Nanobody substitutions at a helical site on a DUF2493 domain-containing protein

A phenylalanine set in a helix, with lysines and arginines nearby, is the most distinctive residue of the site considered here on the target, a DUF2493 domain-containing protein. All structures and binding outcomes below are computed predictions, not measurements.

Target sequence: MKIAVIGSRTFDDAKFLSETLDAHNISLLISGGASGADALAEQYAHQKGVKTHIIKPDYKRFGRGATFVRNKEIVLSSEMLIAFWDGKSKGTQYTIEMARTHNVKVQVKYF

Starting nanobody (VHH) sequence: QVQLVESGGGLVQPGRSLRLSCAASGYPFPIFLMAWYRQAPGKQRELVASIITSGTTDYADSVKGRFTISRDNGKNTVYLQMNSLKPEDTAVYYCNVDYTEYWGQGTQVTVSS

Residues are numbered sequentially along each chain, not by an antibody scheme. Each round makes substitutions in the current lead, the best binder so far. The first lead is the starting design, which has no reliable placement on the target.

Round 1. T53L replaces a CDR2 threonine whose contacts cannot be assigned. The predicted outcome, relative to the current lead, is a wash. The variant also lacks a dependable pose and is not kept.

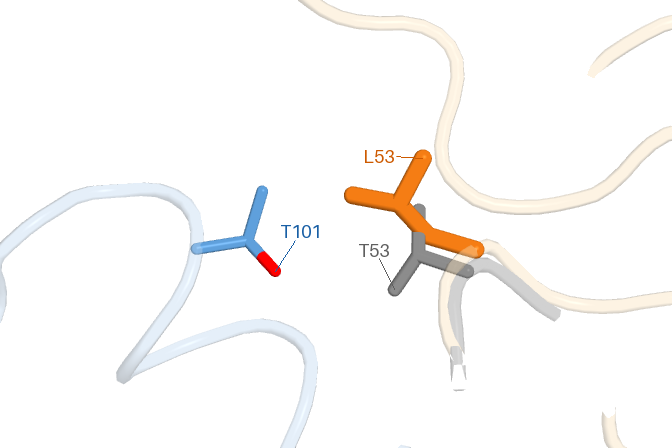
T53L beside target T101, with the old side chain in gray, the new one in orange and the target in blue. Dashes in these pictures mark polar contacts in a single prediction; some don't hold up in repeat predictions, and the text doesn't count them.

Round 2. S54R puts a long cationic side chain at the next CDR2 position, likewise without known partners. In the modelled complex, the variant binds about as favorably as the current lead. Its placement remains uncertain, and serine stays.

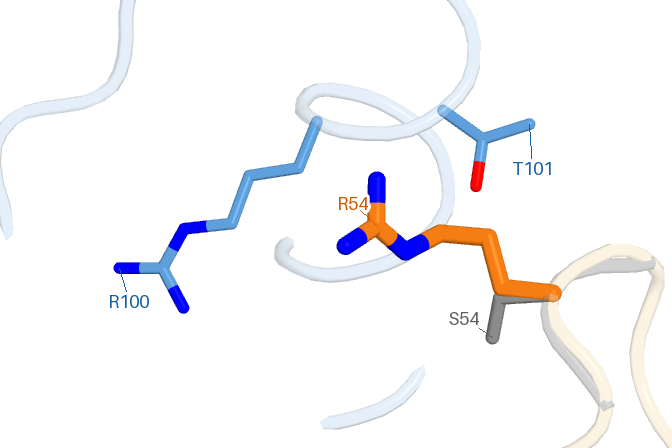
S54R near target R100 and T101, with the old binder laid onto the new pose.

Round 3. F29D exchanges a CDR1 phenylalanine with no assignable contacts for a small acid. The variant's affinity is estimated to be far higher than that of the current lead. A defined pose emerges, with D29 forming a salt bridge to target K72 and resting against target H102. Charge pairing, removal of the bulky ring, or both may help the loop settle. F29D is carried forward.

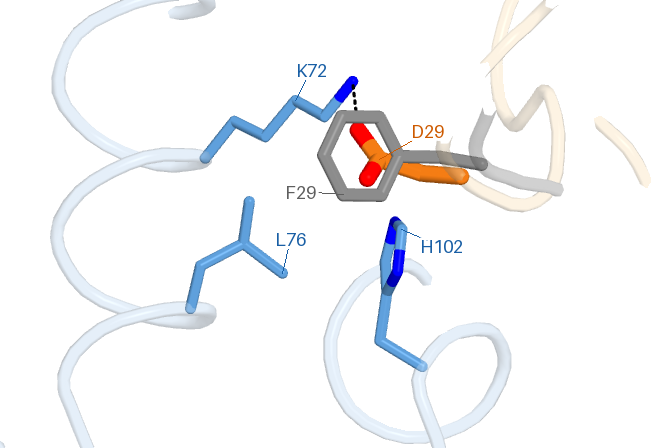
F29D with target K72, L76 and H102.

Round 4. E101D shortens a CDR3 glutamate that lies against target R61 and F62 and pairs with the arginine's charge. The variant is predicted to be essentially no different from the current lead in binding. D101 keeps the salt bridge and the contact with target F62, suggesting that either acid can reach, while binder D29 leaves target H102. The lead is unchanged.

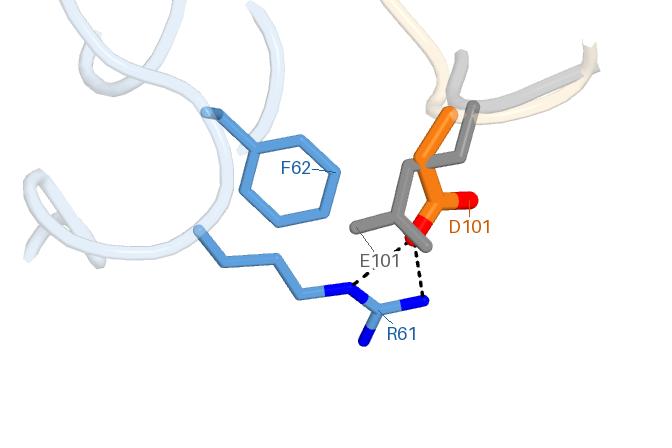
E101D with target R61 and F62.

Round 5. Y99F removes the hydroxyl from a CDR3 tyrosine that sits against target G65 and F68. Against the current lead, the computed outcome is neither gain nor loss. F99 meets the same residues, so the hydroxyl appears dispensable. The substitution is not adopted in this round.

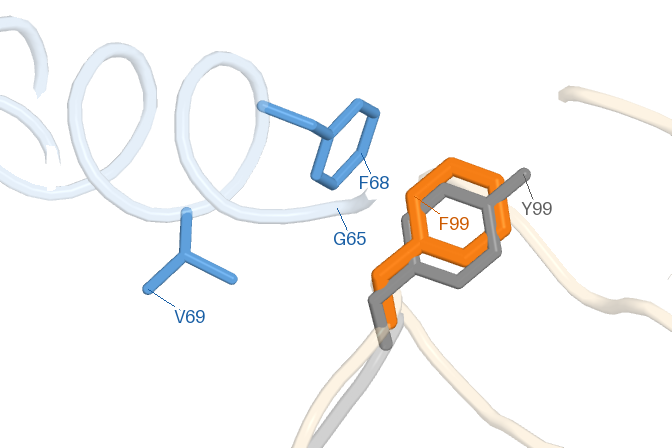
Y99F with target G65, F68 and V69.

Round 6. F32W + I52R + Y99E alters all three CDRs. Binder F32 contacts target F68, Y94, E97 and M98, binder I52 meets target Y94, and binder Y99 covers target G65 and F68. In simulation, the variant binds far less favorably than the current lead. It has no trustworthy pose and is dropped. Added bulk and charge probably suit this largely nonpolar patch poorly, although the effects cannot be separated here.

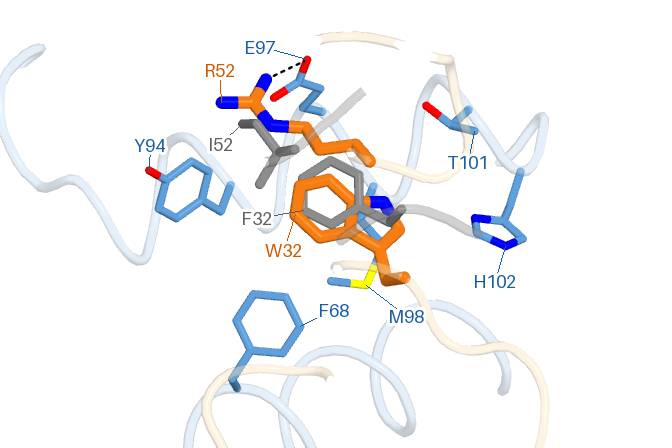
F32W and I52R near target F68, Y94, E97 and M98.

Round 7. Y99K places a flexible, charged side chain where the tyrosine meets target G65 and F68. Estimated affinity is far lower than that of the current lead. The pose becomes uncertain, and the variant is discarded. Since phenylalanine is tolerated, the likely cause is the loss of a ring against target F68.

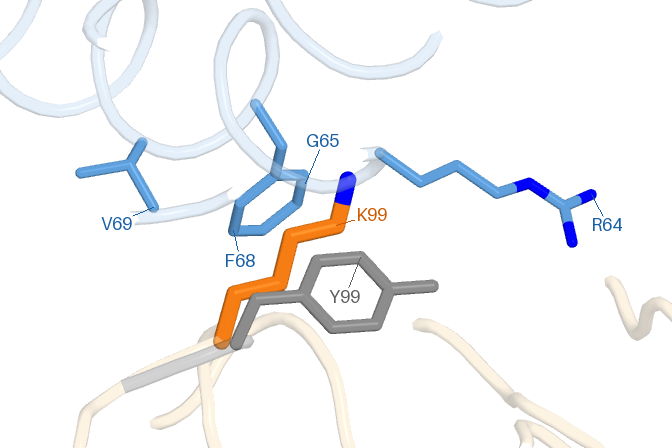
Y99K laid onto the earlier design's pose, with target R64, G65, F68 and V69.

Round 8. D29Y replaces the aspartate that pairs with target K72 and touches target H102. The variant is predicted to be a weaker binder than the current lead. Y29 leans on target K72 and L76, but the salt bridge is gone, and a large aromatic ring apparently compensates poorly. The lead stands.

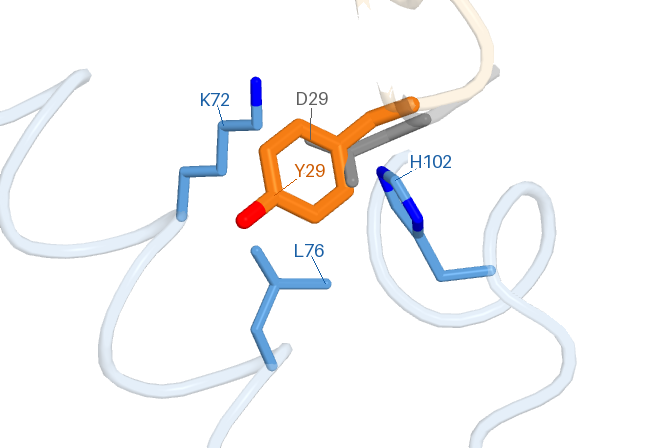
D29Y with target K72, L76 and H102.

Round 9. D29T + P30L + F32Y reworks CDR1, where D29 pairs with target K72, both D29 and P30 touch target H102, and F32 occupies the patch around target F68 and M98. The predicted outcome is a large loss relative to the current lead. No reliable pose remains, and the set is rejected. Lost charge, altered loop shape or a buried hydroxyl could each contribute.

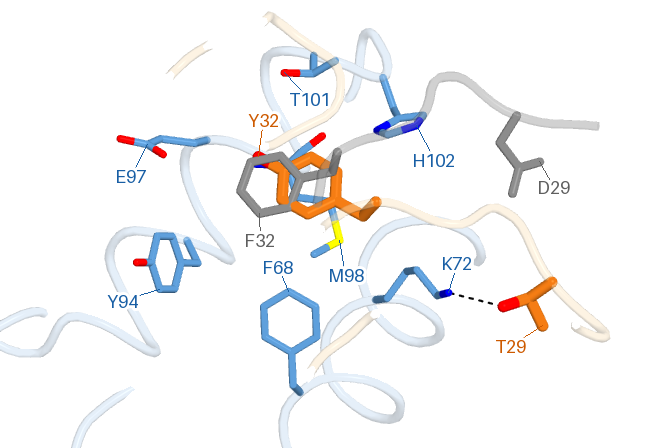
F32Y and D29T near target F68, K72, M98 and H102.

Round 10. D58I makes a CDR2 aspartate that only grazes target K90 hydrophobic. In the model, the variant binds far less favorably than the current lead. It cannot be placed with confidence, and D58 stays. So slight a contact does not explain so large an effect, though longer-range attraction to the lysine may matter.

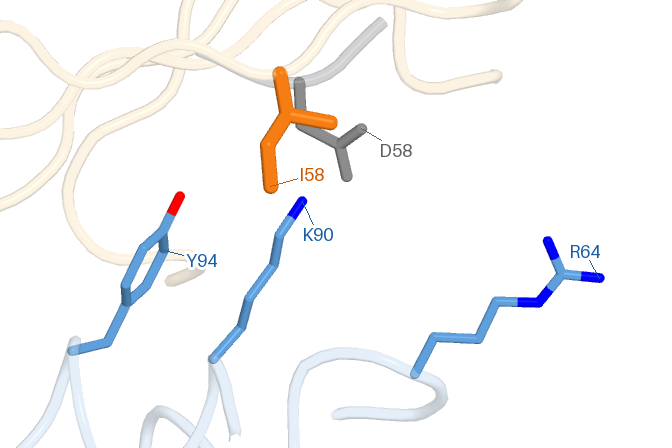
D58I with target R64, K90 and Y94.

Round 11. I31V trims a CDR1 residue that has no persistent contact with the target. Affinity is estimated to be higher than that of the current lead. V31 has no steady partner either, but binder D29 now nestles against target K72, which suggests an indirect effect on the loop. The variant becomes the lead.

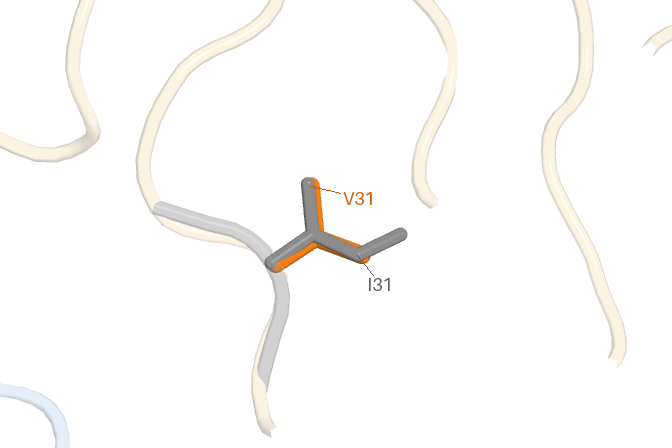
I31V, with no target residue close enough to be drawn.

Round 12. T53P replaces a CDR2 threonine that is hydrogen-bonded to target T101. The variant is predicted to be a stronger binder than the current lead. P53 loses that bond and merely brushes the same residue, so contacts do not account for the gain. Proline may stiffen the loop in a useful shape, and it is carried forward.

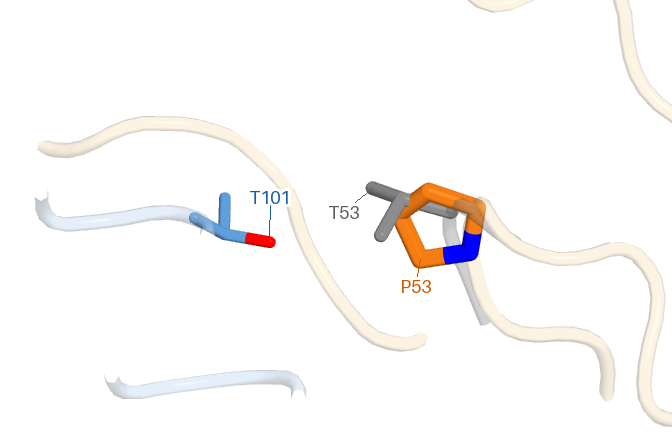
T53P with target T101.

Round 13. D29L + Y99F + E101D changes the aspartate paired with target K72, the tyrosine on target G65 and F68, and the glutamate at target R61 and F62. Compared with the current lead, the computed outcome is a gain, and all three are kept. The pose shifts, placing L29 along target K72 and E73. Binder F99 meets target F68 and Y94 and forms a main-chain hydrogen bond with target G65. Binder D101 makes a similar bond with target F62, touches target G63, and engages target R64 through a salt bridge and a hydrogen bond to its backbone. Binder P28 gains contact with target R61 and F62, and the backbone of binder P30 bonds to target K72. In exchange, binder F32 leaves target Y94, and binder S54 and T56 lose hydrogen bonds to target E97 and Q93. The new seating probably underlies the gain. Y99F and E101D are each neutral in an earlier lead, but D29L is untested alone, so no single substitution can be credited.

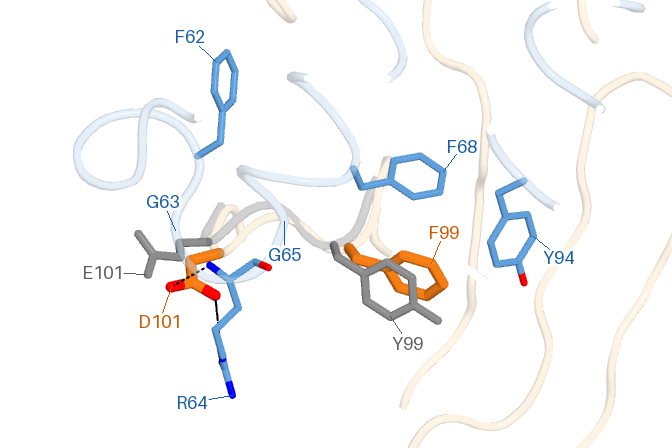
Y99F and E101D with target F62, R64, G65, F68 and Y94, the old binder laid onto the new pose.

Round 14. L33F enlarges a CDR1 leucine lodged against target F68 and Y94. In the simulated complex, the variant binds far less favorably than the current lead. F33 retains both partners, but binder I52 parts from target Y94 and E97. The ring may crowd CDR2 away from the helix. Leucine is retained.

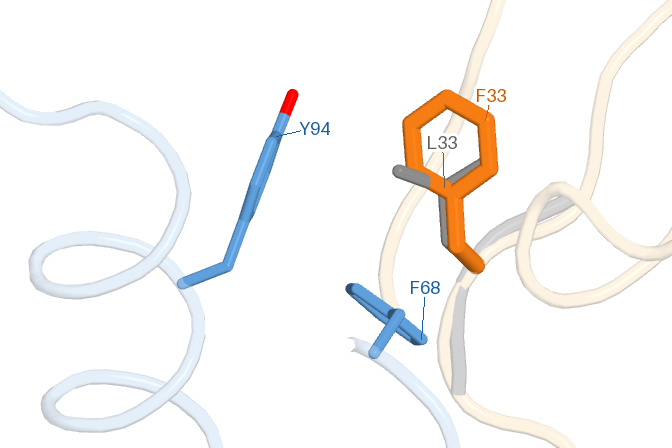
L33F with target F68 and Y94.

Round 15. Y27V + P30D + P53L replaces a tyrosine that skims target F62, V69 and K72, a proline engaging target K72 and L76, and a proline resting on target T101. Estimated affinity falls far below that of the current lead. In a shifted pose, V27 has no lasting contact, while D30 forms a salt bridge with target R64 and L53 grazes it. Binder S50 gains a hydrogen bond to target Y94, but binder P28 loses target R61 and F62, and binder L29 loses target E73. Removing both prolines may loosen the loops, though no cause is isolated. The set is discarded.

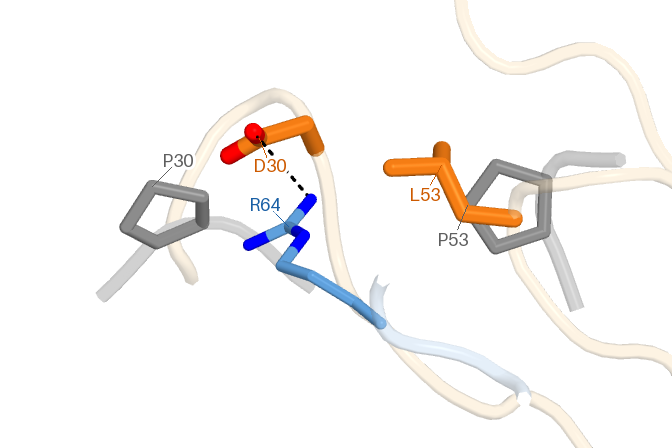
P30D and P53L with target R64, the old binder laid onto the new pose.

Round 16. Y27F + F32V + I52L alters the same lightly engaged tyrosine, the phenylalanine on target F68, E97, M98 and T101, and the isoleucine on target Y94 and E97. The variant is predicted to be a far weaker binder than the current lead. It has no dependable pose and is not kept. Valine may underfill the ring's space, but the other substitutions could also contribute.

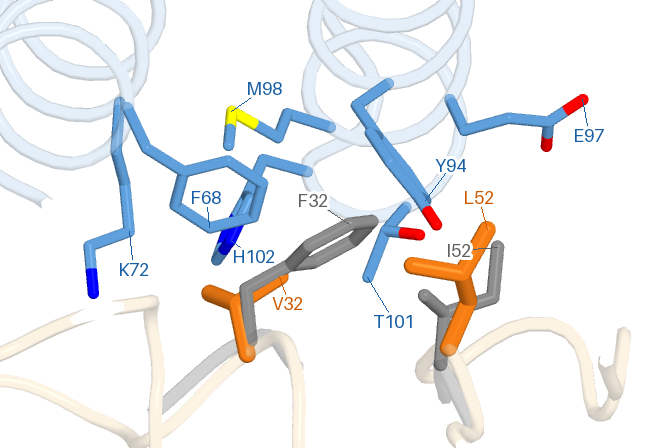
F32V and I52L laid onto the earlier design's pose, near target F68, Y94, E97 and M98.

The best design overall comes from round 13 and differs from the start by F29L + I31V + T53P + Y99F + E101D. It is predicted to bind far better than the starting nanobody, with a confidently modelled interface.

Final sequence: QVQLVESGGGLVQPGRSLRLSCAASGYPLPVFLMAWYRQAPGKQRELVASIIPSGTTDYADSVKGRFTISRDNGKNTVYLQMNSLKPEDTAVYYCNVDFTDYWGQGTQVTVSS

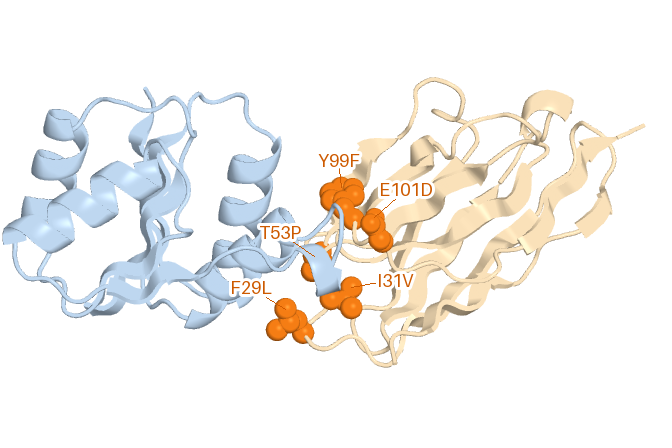
The final complex, with the target in pale blue, the binder in pale orange and side chains that differ from the start as orange spheres.

The predictions favor a closely fitted hydrophobic core over target F68, Y94 and M98, supplied by binder F32, L33, I52 and an aromatic ring at position 99. Around it, they favor acids facing the target's basic residues: binder D58, D98 and D101 pair with target K90, K72 and R64, respectively. CDR3 also hydrogen-bonds to the target backbone between R61 and G65. Within the binder's loops, valine at 31 and proline at 53 are preferred despite modest or absent contact. Binder position 29, facing target K72, accepts aspartate or, in the final combination, leucine, whereas aromatic rings fare worse. The predictions disfavor lysine at binder position 99, phenylalanine at 33, isoleucine at 58, and the tested combinations that replace P30 or F32.